The target was thioredoxin from an unclassified Armatimonadota bacterium.

Target sequence: MSNPIIQLTTANFKSEVLDNETPILIDFWAPWCGPCRAMKPILAEVAETVAGKARIAQLNVDDEPEIASIFGISSIPTCYLMKGNRALTSFTGVLPPGEVASRILAKVDTV

Starting nanobody, numbered sequentially along the chain: QVQLVESGGGLVQAGGSLRLSCAASGRTSNILTMGWFRQAPGKERDIVAAIAIKSGLPYYADSVKGRFTISRDNAKNTVYLQMNSLKPEDTAVYYCNAQERKGGRFDEESSWGQGTQVTVSS

Predicted structure:
């Protein structure tokens, strides 16, 4: 099952996140952020693990400062797990793929 | 600094409508987002809606989605909150908020209005 990482922008944010009830983990990142570069391979592994239950996305805070502001992003990498317009959980910093997947599944397997 | 002035609050019966306005003045060119928060007695201040100033992308709390509409008039540096199908649980002081870029990355400053009371009678 394919679960590609979605690249979020102002153009698709509403349709992919706010108007979509399938859970999505959003990685807020920037090219100048060294630790952020470690997240992409982690998220690729997580996407396979959570396929069918959650989607995985990234948002470049340099390109989308207004969206980062709405979420109050003050450090990166920061991840938000969203279901529609609700934040189910968030975390800051790089975590191992198993831990990221576990945090997602803990929220999407409950009501 | 940015100054925010709210207006449009009041008393309305359940099912009714109100329209809040928030005019921003001062140094407004660095505002990233504006929005509305509300606080009922004994509760924390919660987001109601926000709008990205340049893109117009709106965000709504789950409890108001479909009933409230946030909009902007950038020529007037003003945002509006159209509140329809009001319920008694919408009763709160509504505060306008602006987030502005200060200088560095993630260096944002919040500005708040003085608040306007919305009361929804059953």
């Amino acid at each position: 099952m394919s679960n590609p990482i979605i690249q979020l922008t102002t153009a698709n944010f509403k349709s992919e996140v706010l108007d979509n009830e399938t859970p999505i983990l959003i990685d807020f990142w920037a090219p100048w952020c060294g630790p952020c570069r470690a997240m992409k391979p982690i998220l690729a592994e997580v996407a396979e693990t959570v396929a069918g239950k959650a989607r995985i996305a990234q948002l470049n805070v340099d390109d989308e400062p207004e969206i980062a502001s709405i979420f109050g992003i003050s450090s990166i990498p920061t991840c938000y797990l969203m279901k529609g317009n609700r934040a189910l959980t968030s975390f800051t910093g790089v975590l191992p793929p198993g831990e990221v997947a576990s945090r997602i599944l803990a929220k999407v397997d409950t009501v | 600094q940015v100054q925010l002035v709210e207006s449009g609050g009041g008393l309305v019966q359940a099912g009714g409508s109100l329209r809040l306005s928030c005019a921003a003045s001062g140094r407004t060119s660095n505002i990233l987002t504006m929005g509305w928060f509300r606080q009922a007695p004994g509760k924390e201040r919660d987001i109601v809606a926000a709008i990205a100033i340049k893109s117009g992308l709106p965000y709504y709390a789950d409890s108001v989605k479909g009933r409230f509409t946030i909009s902007r008039d950038n020529a007037k540096n003003t945002v509006y909150l159209q509140m329809n199908s009001l319920k008694p649980e919408d009763t709160a002081v509504y505060y306008c908020n602006a987030q502005e870029r200060k200088g560095g990355r993630f260096d944002e400053e919040s500005s708040w209005g003085q608040g306007t009371q919305v009361t929804v009678s059953s």

All structures and binding effects here were computed and would need experiments to confirm them.

The first candidate carried F106G in the binder's CDR3, where the phenylalanine lay against target W32, V61, I73, S74 and I76. Placed in the starting design, it shifted predicted binding sharply for the worse. The variant could not be positioned reliably on the target. Glycine probably left this largely hydrophobic patch uncovered, and it may also have loosened the loop.

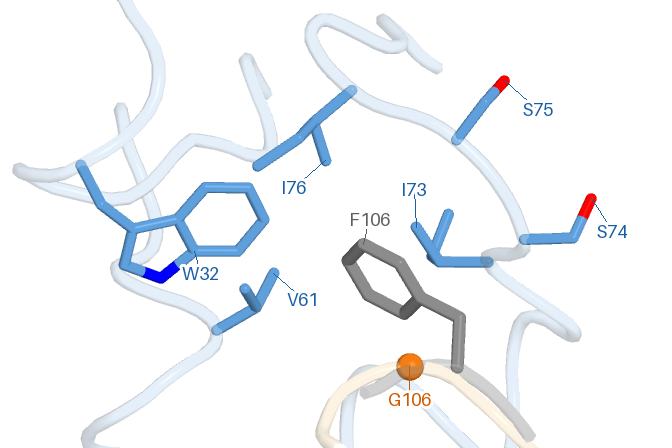
F106G laid onto the earlier pose beside target W32, V61, I73 and I76, with the old side chain gray, the new residue orange and the target blue. These views use one predicted model apiece and draw its polar contacts as dashes; only those that persist from model to model count as bonds in the text.

S55Y replaced a CDR2 serine that touched target T10 and hydrogen-bonded to target E66 through both backbone and side chain. The variant was predicted to lose a great deal of affinity. No dependable binding arrangement emerged. Tyrosine keeps a hydroxyl but holds it at the far end of a ring, probably beyond the serine's close fit with E66.

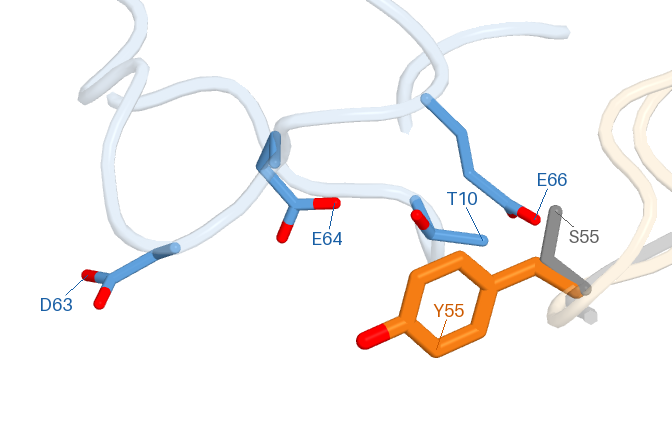
S55Y laid onto the earlier pose, with target T10, D63, E64 and E66.

S55H put histidine in place of the same serine, beside target T10 and E66. The modelled interface was plausibly far less stable. Its geometry was again uncertain. Both rings could form hydrogen bonds, so the likelier problem was too little room at this position.

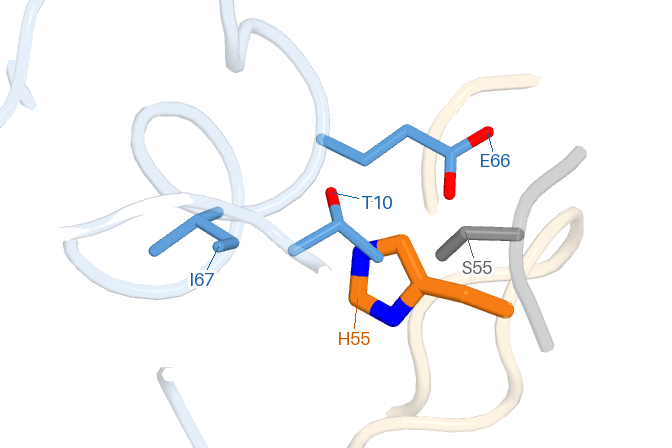
S55H with target T10, E66 and I67.

K54H changed the neighboring CDR2 residue, which bonded to target E66 through its backbone. This form was predicted to grip the target about as tightly as the starting design, and it was not kept. Histidine retained the backbone bond and added a side-chain hydrogen bond and close contact with E66, while binder L32 also reached that glutamate. These additions brought no evident benefit, suggesting that the backbone did the useful work here.

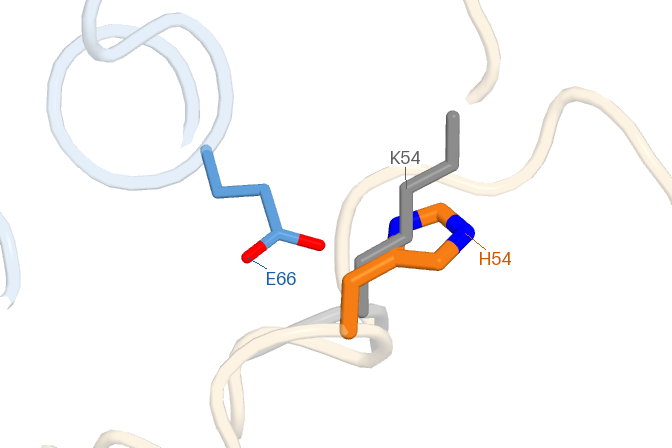
K54H with target E66.

T33S removed a methyl group from a CDR1 threonine that only grazed target E66, S69 and I70. With this mutation, predicted binding went up, and the candidate became the working design. The serine hydrogen-bonded to target S69, while binder E108 lost its bond to that residue. Binder L32 gained contact with target P65 and E66, and binder A50 with target I70. The smaller side chain may have let the binder settle closer to this helix.

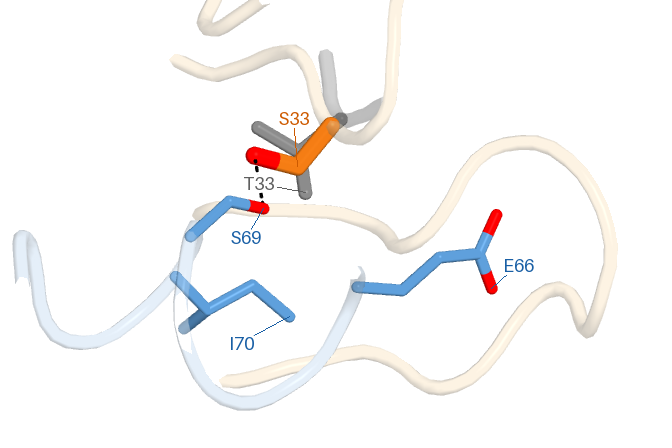
T33S with target E66, S69 and I70.

A52G trimmed a CDR2 alanine that rested on target E66. Its effect on predicted binding was roughly neutral, so the alanine stayed. Glycine only brushed target E66 and I70. Binder L32 and K54 lost their packing against E66, and binder E108 its contact with target S69. Those contacts apparently mattered little.

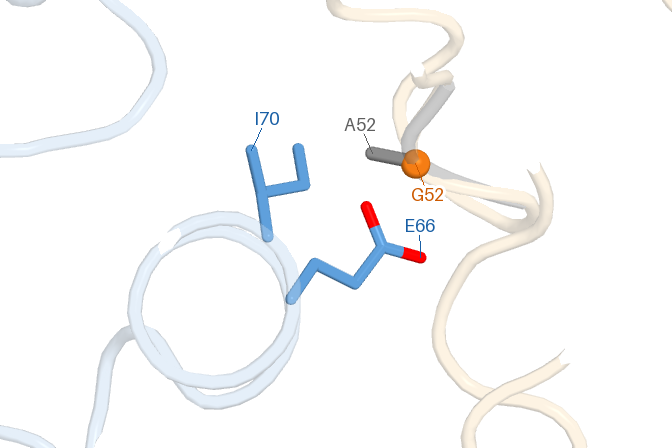
A52G with target E66 and I70.

I53N altered a CDR2 residue whose link to the target was a backbone hydrogen bond with E66. In the working design, it shifted predicted binding very unfavorably. That bond survived, but binder S55 lost its side-chain bond to E66, binder Y59 parted from target L18, and binder Q99 from target S69. The isoleucine may have supported the shape of the loop, so that a polar replacement disturbed contacts elsewhere.

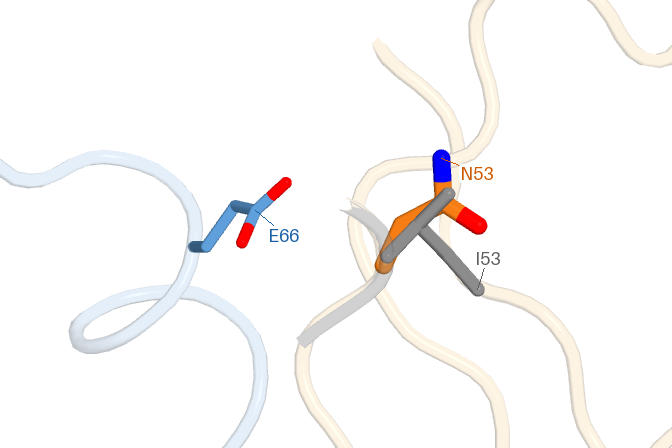
I53N with target E66.

L32N exchanged a CDR1 leucine that lay across target P65, E66 and S69. The variant was expected to lose affinity and was set aside. Asparagine still met P65 and E66 but no longer S69, which also lost contact with binder Q99. A shorter, polar side chain probably covered this face of the helix less well.

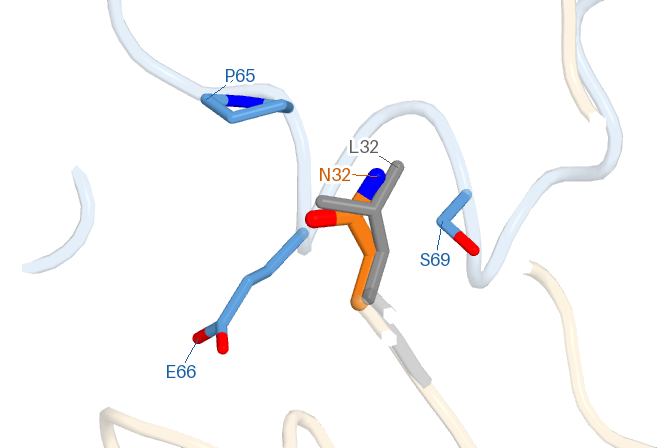
L32N with target P65, E66 and S69.

Q99N shortened a CDR3 glutamine that leaned on target S69. The modelled interface was plausibly as stable as before, and the working design did not change. Asparagine made only a glancing contact with S69, which suggested that the glutamine had contributed little.

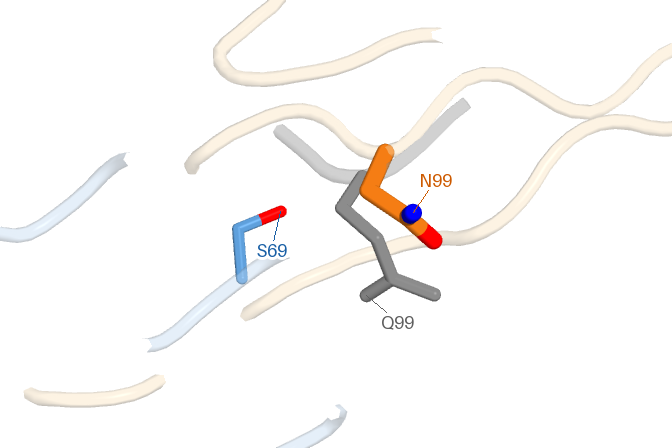
Q99N with target S69.

F106D put a negative charge in place of the CDR3 ring, which touched target W32, V61, I73, S74, S75 and I76. This form was predicted to hold the target far less tightly. As with glycine, the binder's placement was unreliable. Aspartate is short and costly to strip of water, which would make it a poor partner for tryptophan, valine and isoleucine.

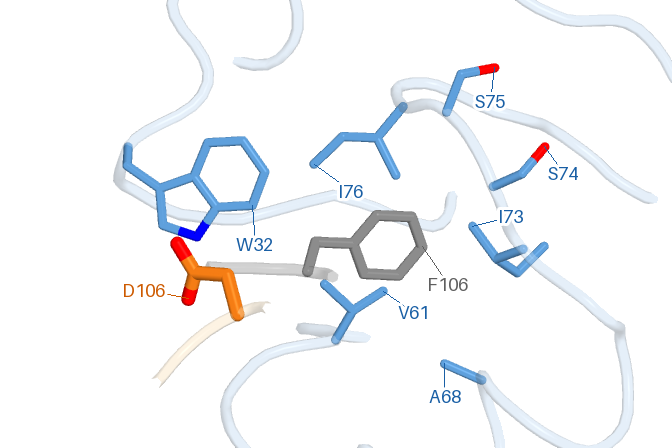
F106D with target W32, V61, I73, S74, S75 and I76.

Q99R gave the CDR3 position beside target S69 a longer, positively charged side chain. Predicted binding rose, and the mutation joined T33S in the working design. Arginine hydrogen-bonded to the backbone of target S69 and I70. Carbonyl oxygens near the end of a helix often lack partners, and arginine probably reached them where glutamine and asparagine had not.

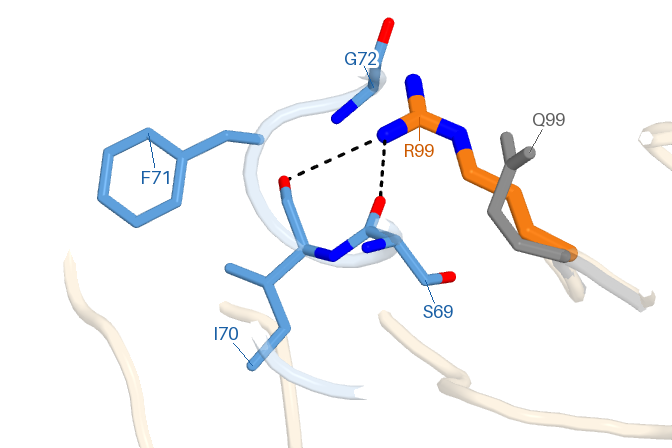
Q99R with target S69, I70, F71 and G72.

L32N was then tested alongside S33 and R99, again replacing the leucine over target P65, E66 and S69. Its effect on predicted binding was strongly negative. This time asparagine kept E66 and S69 but lost P65. Binder I53 lost its backbone bond to target E66, and binder Y59 lost both target L18 and its bond to target N85. New contacts from binder S33, Y59 and K65 to target S69, F71 and R86, respectively, did not compensate. In both backgrounds, leucine seemed to help seat its neighbors as well as cover the helix.

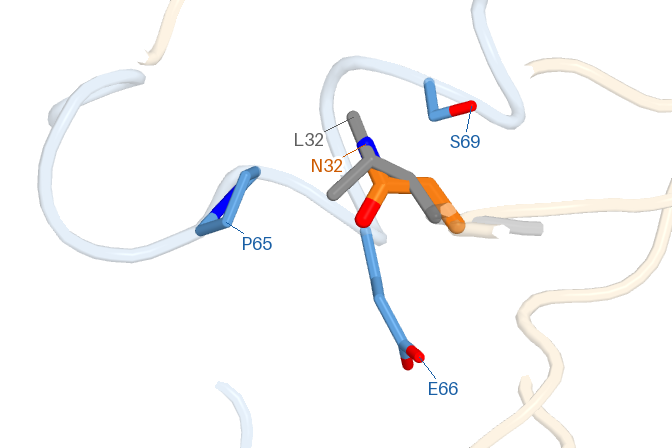
L32N in the design carrying R99, with target P65, E66 and S69.

R105H replaced a CDR3 arginine that lay against target W32. Placed in the working design, it left predicted binding about where it was, and it was not adopted. Histidine stayed against the tryptophan and added a hydrogen bond to it. Arginine's length and full charge therefore seemed dispensable while that contact remained.

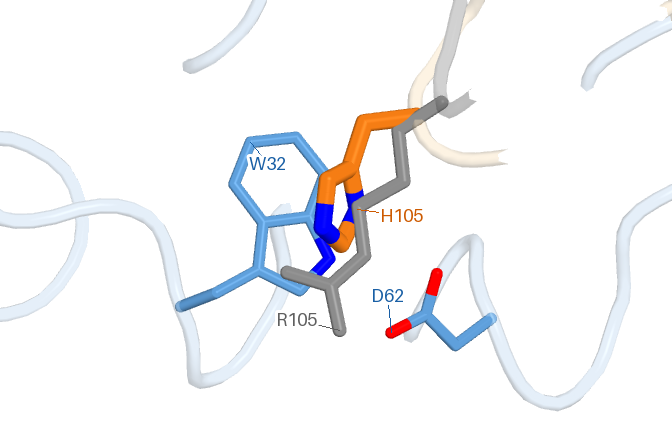
R105H with target W32 and D62.

Y59H changed a CDR2 tyrosine that touched target L18, I70 and N85 and hydrogen-bonded to the backbone of N85. The variant was predicted to lose affinity. Histidine met target I70 and F71 but reached neither L18 nor N85. Binder Y60 also lost its backbone bond to N85, and binder R99 its bond to I70. Binder D62 gained a salt bridge with target R86, and binder S33 a contact with target S69, but tyrosine's longer reach was apparently worth more.

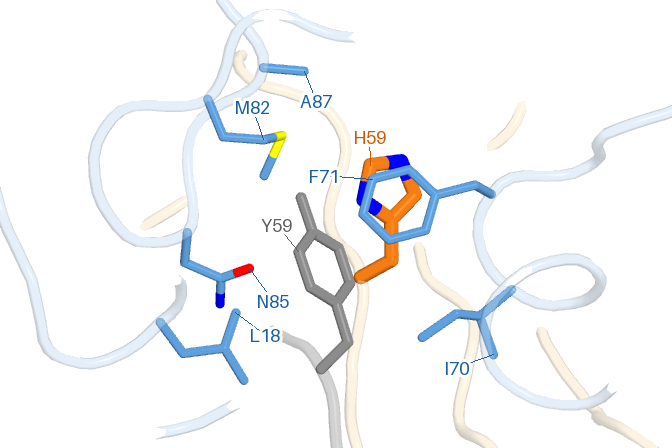
Y59H with target L18, I70, F71, M82 and N85.

L57F enlarged a CDR2 leucine that sat on target F13 and I67. The modelled interface was plausibly more stable, and the mutation was carried into the working design with T33S and Q99R. Phenylalanine kept those partners and extended to target T10, K14 and L18. Binder Y59 gained target F71 and binder R99 gained target G72, while binder L32 lost target E66. The broader ring probably filled this mostly nonpolar surface more completely.

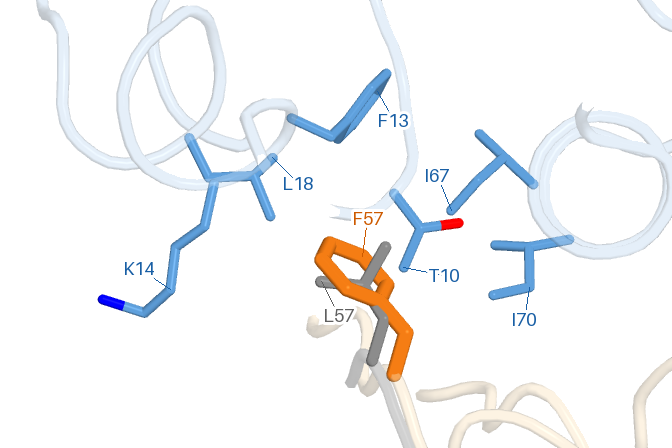
L57F with target T10, F13, K14, L18, I67 and I70.

R105Y placed a tyrosine at the CDR3 position that rested on target W32. This form was predicted to grip the target much less tightly. Tyrosine left the tryptophan for target V61 and D62, and binder K65 lost a hydrogen bond to target N85. Since the smaller histidine had been tolerated, the larger rigid ring may have been unable to sit against W32 without disturbing the fit.

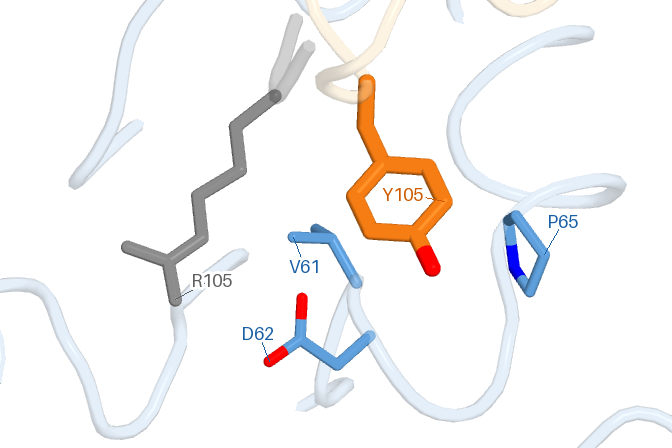
R105Y with target V61, D62 and P65, showing the earlier binder laid onto the new pose.

A52G was revisited in the design carrying F57, where the alanine still rested on target E66. Predicted binding stayed essentially flat, and alanine was retained. Glycine again only skimmed target E66 and I70, and binder K54 lost its packing against E66. The methyl group appeared to make little difference in either background.

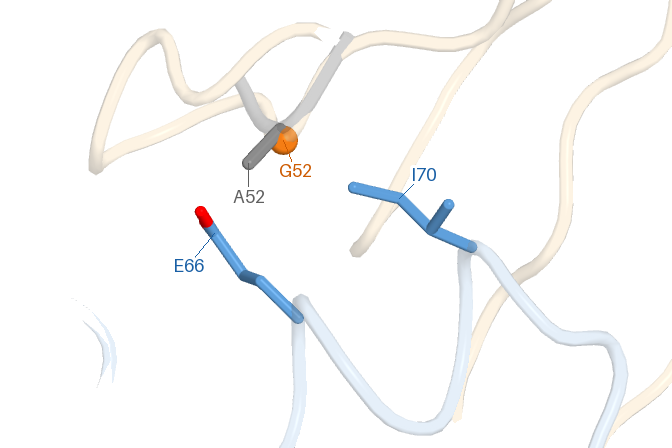
A52G in the design carrying F57, with target E66 and I70.

F106M substituted a flexible, nonpolar chain for the CDR3 ring on target W32, V61, I73, S74 and I76. The predicted effect on binding was about neutral, and phenylalanine stayed. Methionine reached all the same residues. Taken with glycine and aspartate, this suggested that the site needed hydrophobic bulk, which did not have to be aromatic.

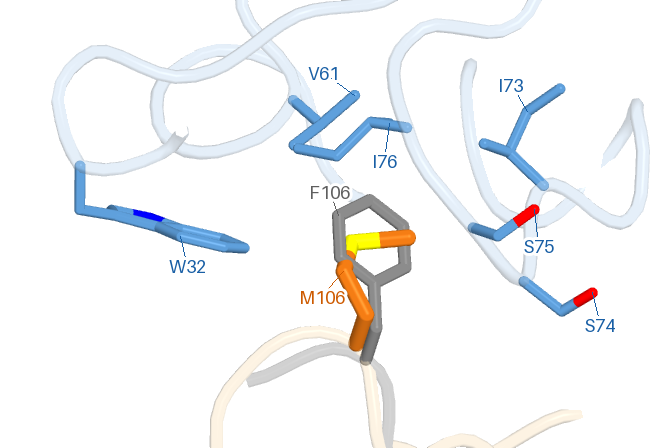
F106M with target W32, V61, I73, S74, S75 and I76.

The best design overall combined T33S, Q99R and L57F. Its predicted binding was far better than that of the starting nanobody, and its interface was modelled with confidence.

Final sequence: QVQLVESGGGLVQAGGSLRLSCAASGRTSNILSMGWFRQAPGKERDIVAAIAIKSGFPYYADSVKGRFTISRDNAKNTVYLQMNSLKPEDTAVYYCNARERKGGRFDEESSWGQGTQVTVSS

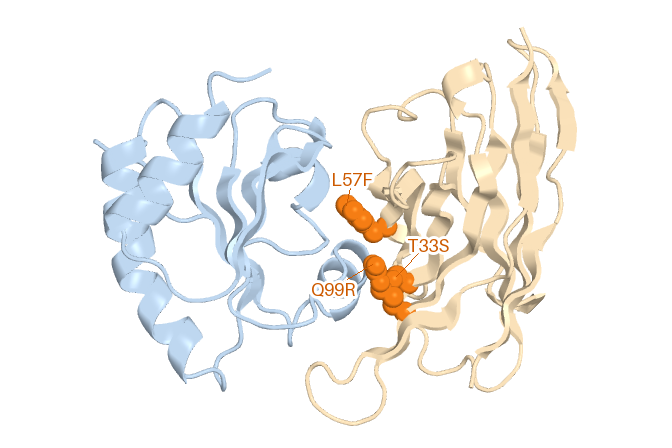
The final complex, with the target pale blue, the binder pale orange and the side chains that differ from the start as orange spheres.

The predictions favored a binder that covered two hydrophobic areas of this thioredoxin and formed hydrogen bonds along the helix between them. The patch around target W32, V61, I73 and I76 called for a large nonpolar residue at binder position 106, either phenylalanine or methionine, with arginine or histidine at 105 against the tryptophan. The surface around target F13, L18 and I67 preferred phenylalanine to leucine at binder 57. Next to it, tyrosine at binder 59 spanned target L18 and I70 and bonded to the backbone of N85.

On the helix, target E66 was best served by the backbone of binder residues 53 to 55, with isoleucine at 53 and a small serine at 55. Target S69 and I70 favored serine at binder 33 and the long hydrogen-bond donor arginine at 99, while leucine at binder 32 covered target P65 and S69. Binder positions 52 and 54 tolerated the mutations tried without gaining from them.

The predictions argued against glycine or aspartate at binder 106, rings at 55, asparagine at 32 or 53, histidine at 59 and tyrosine at 105. An added hydrogen bond or salt bridge did not by itself improve predicted binding, so the favored mutations were those that improved the local fit while preserving the contacts around E66, N85 and the hydrophobic areas of the target.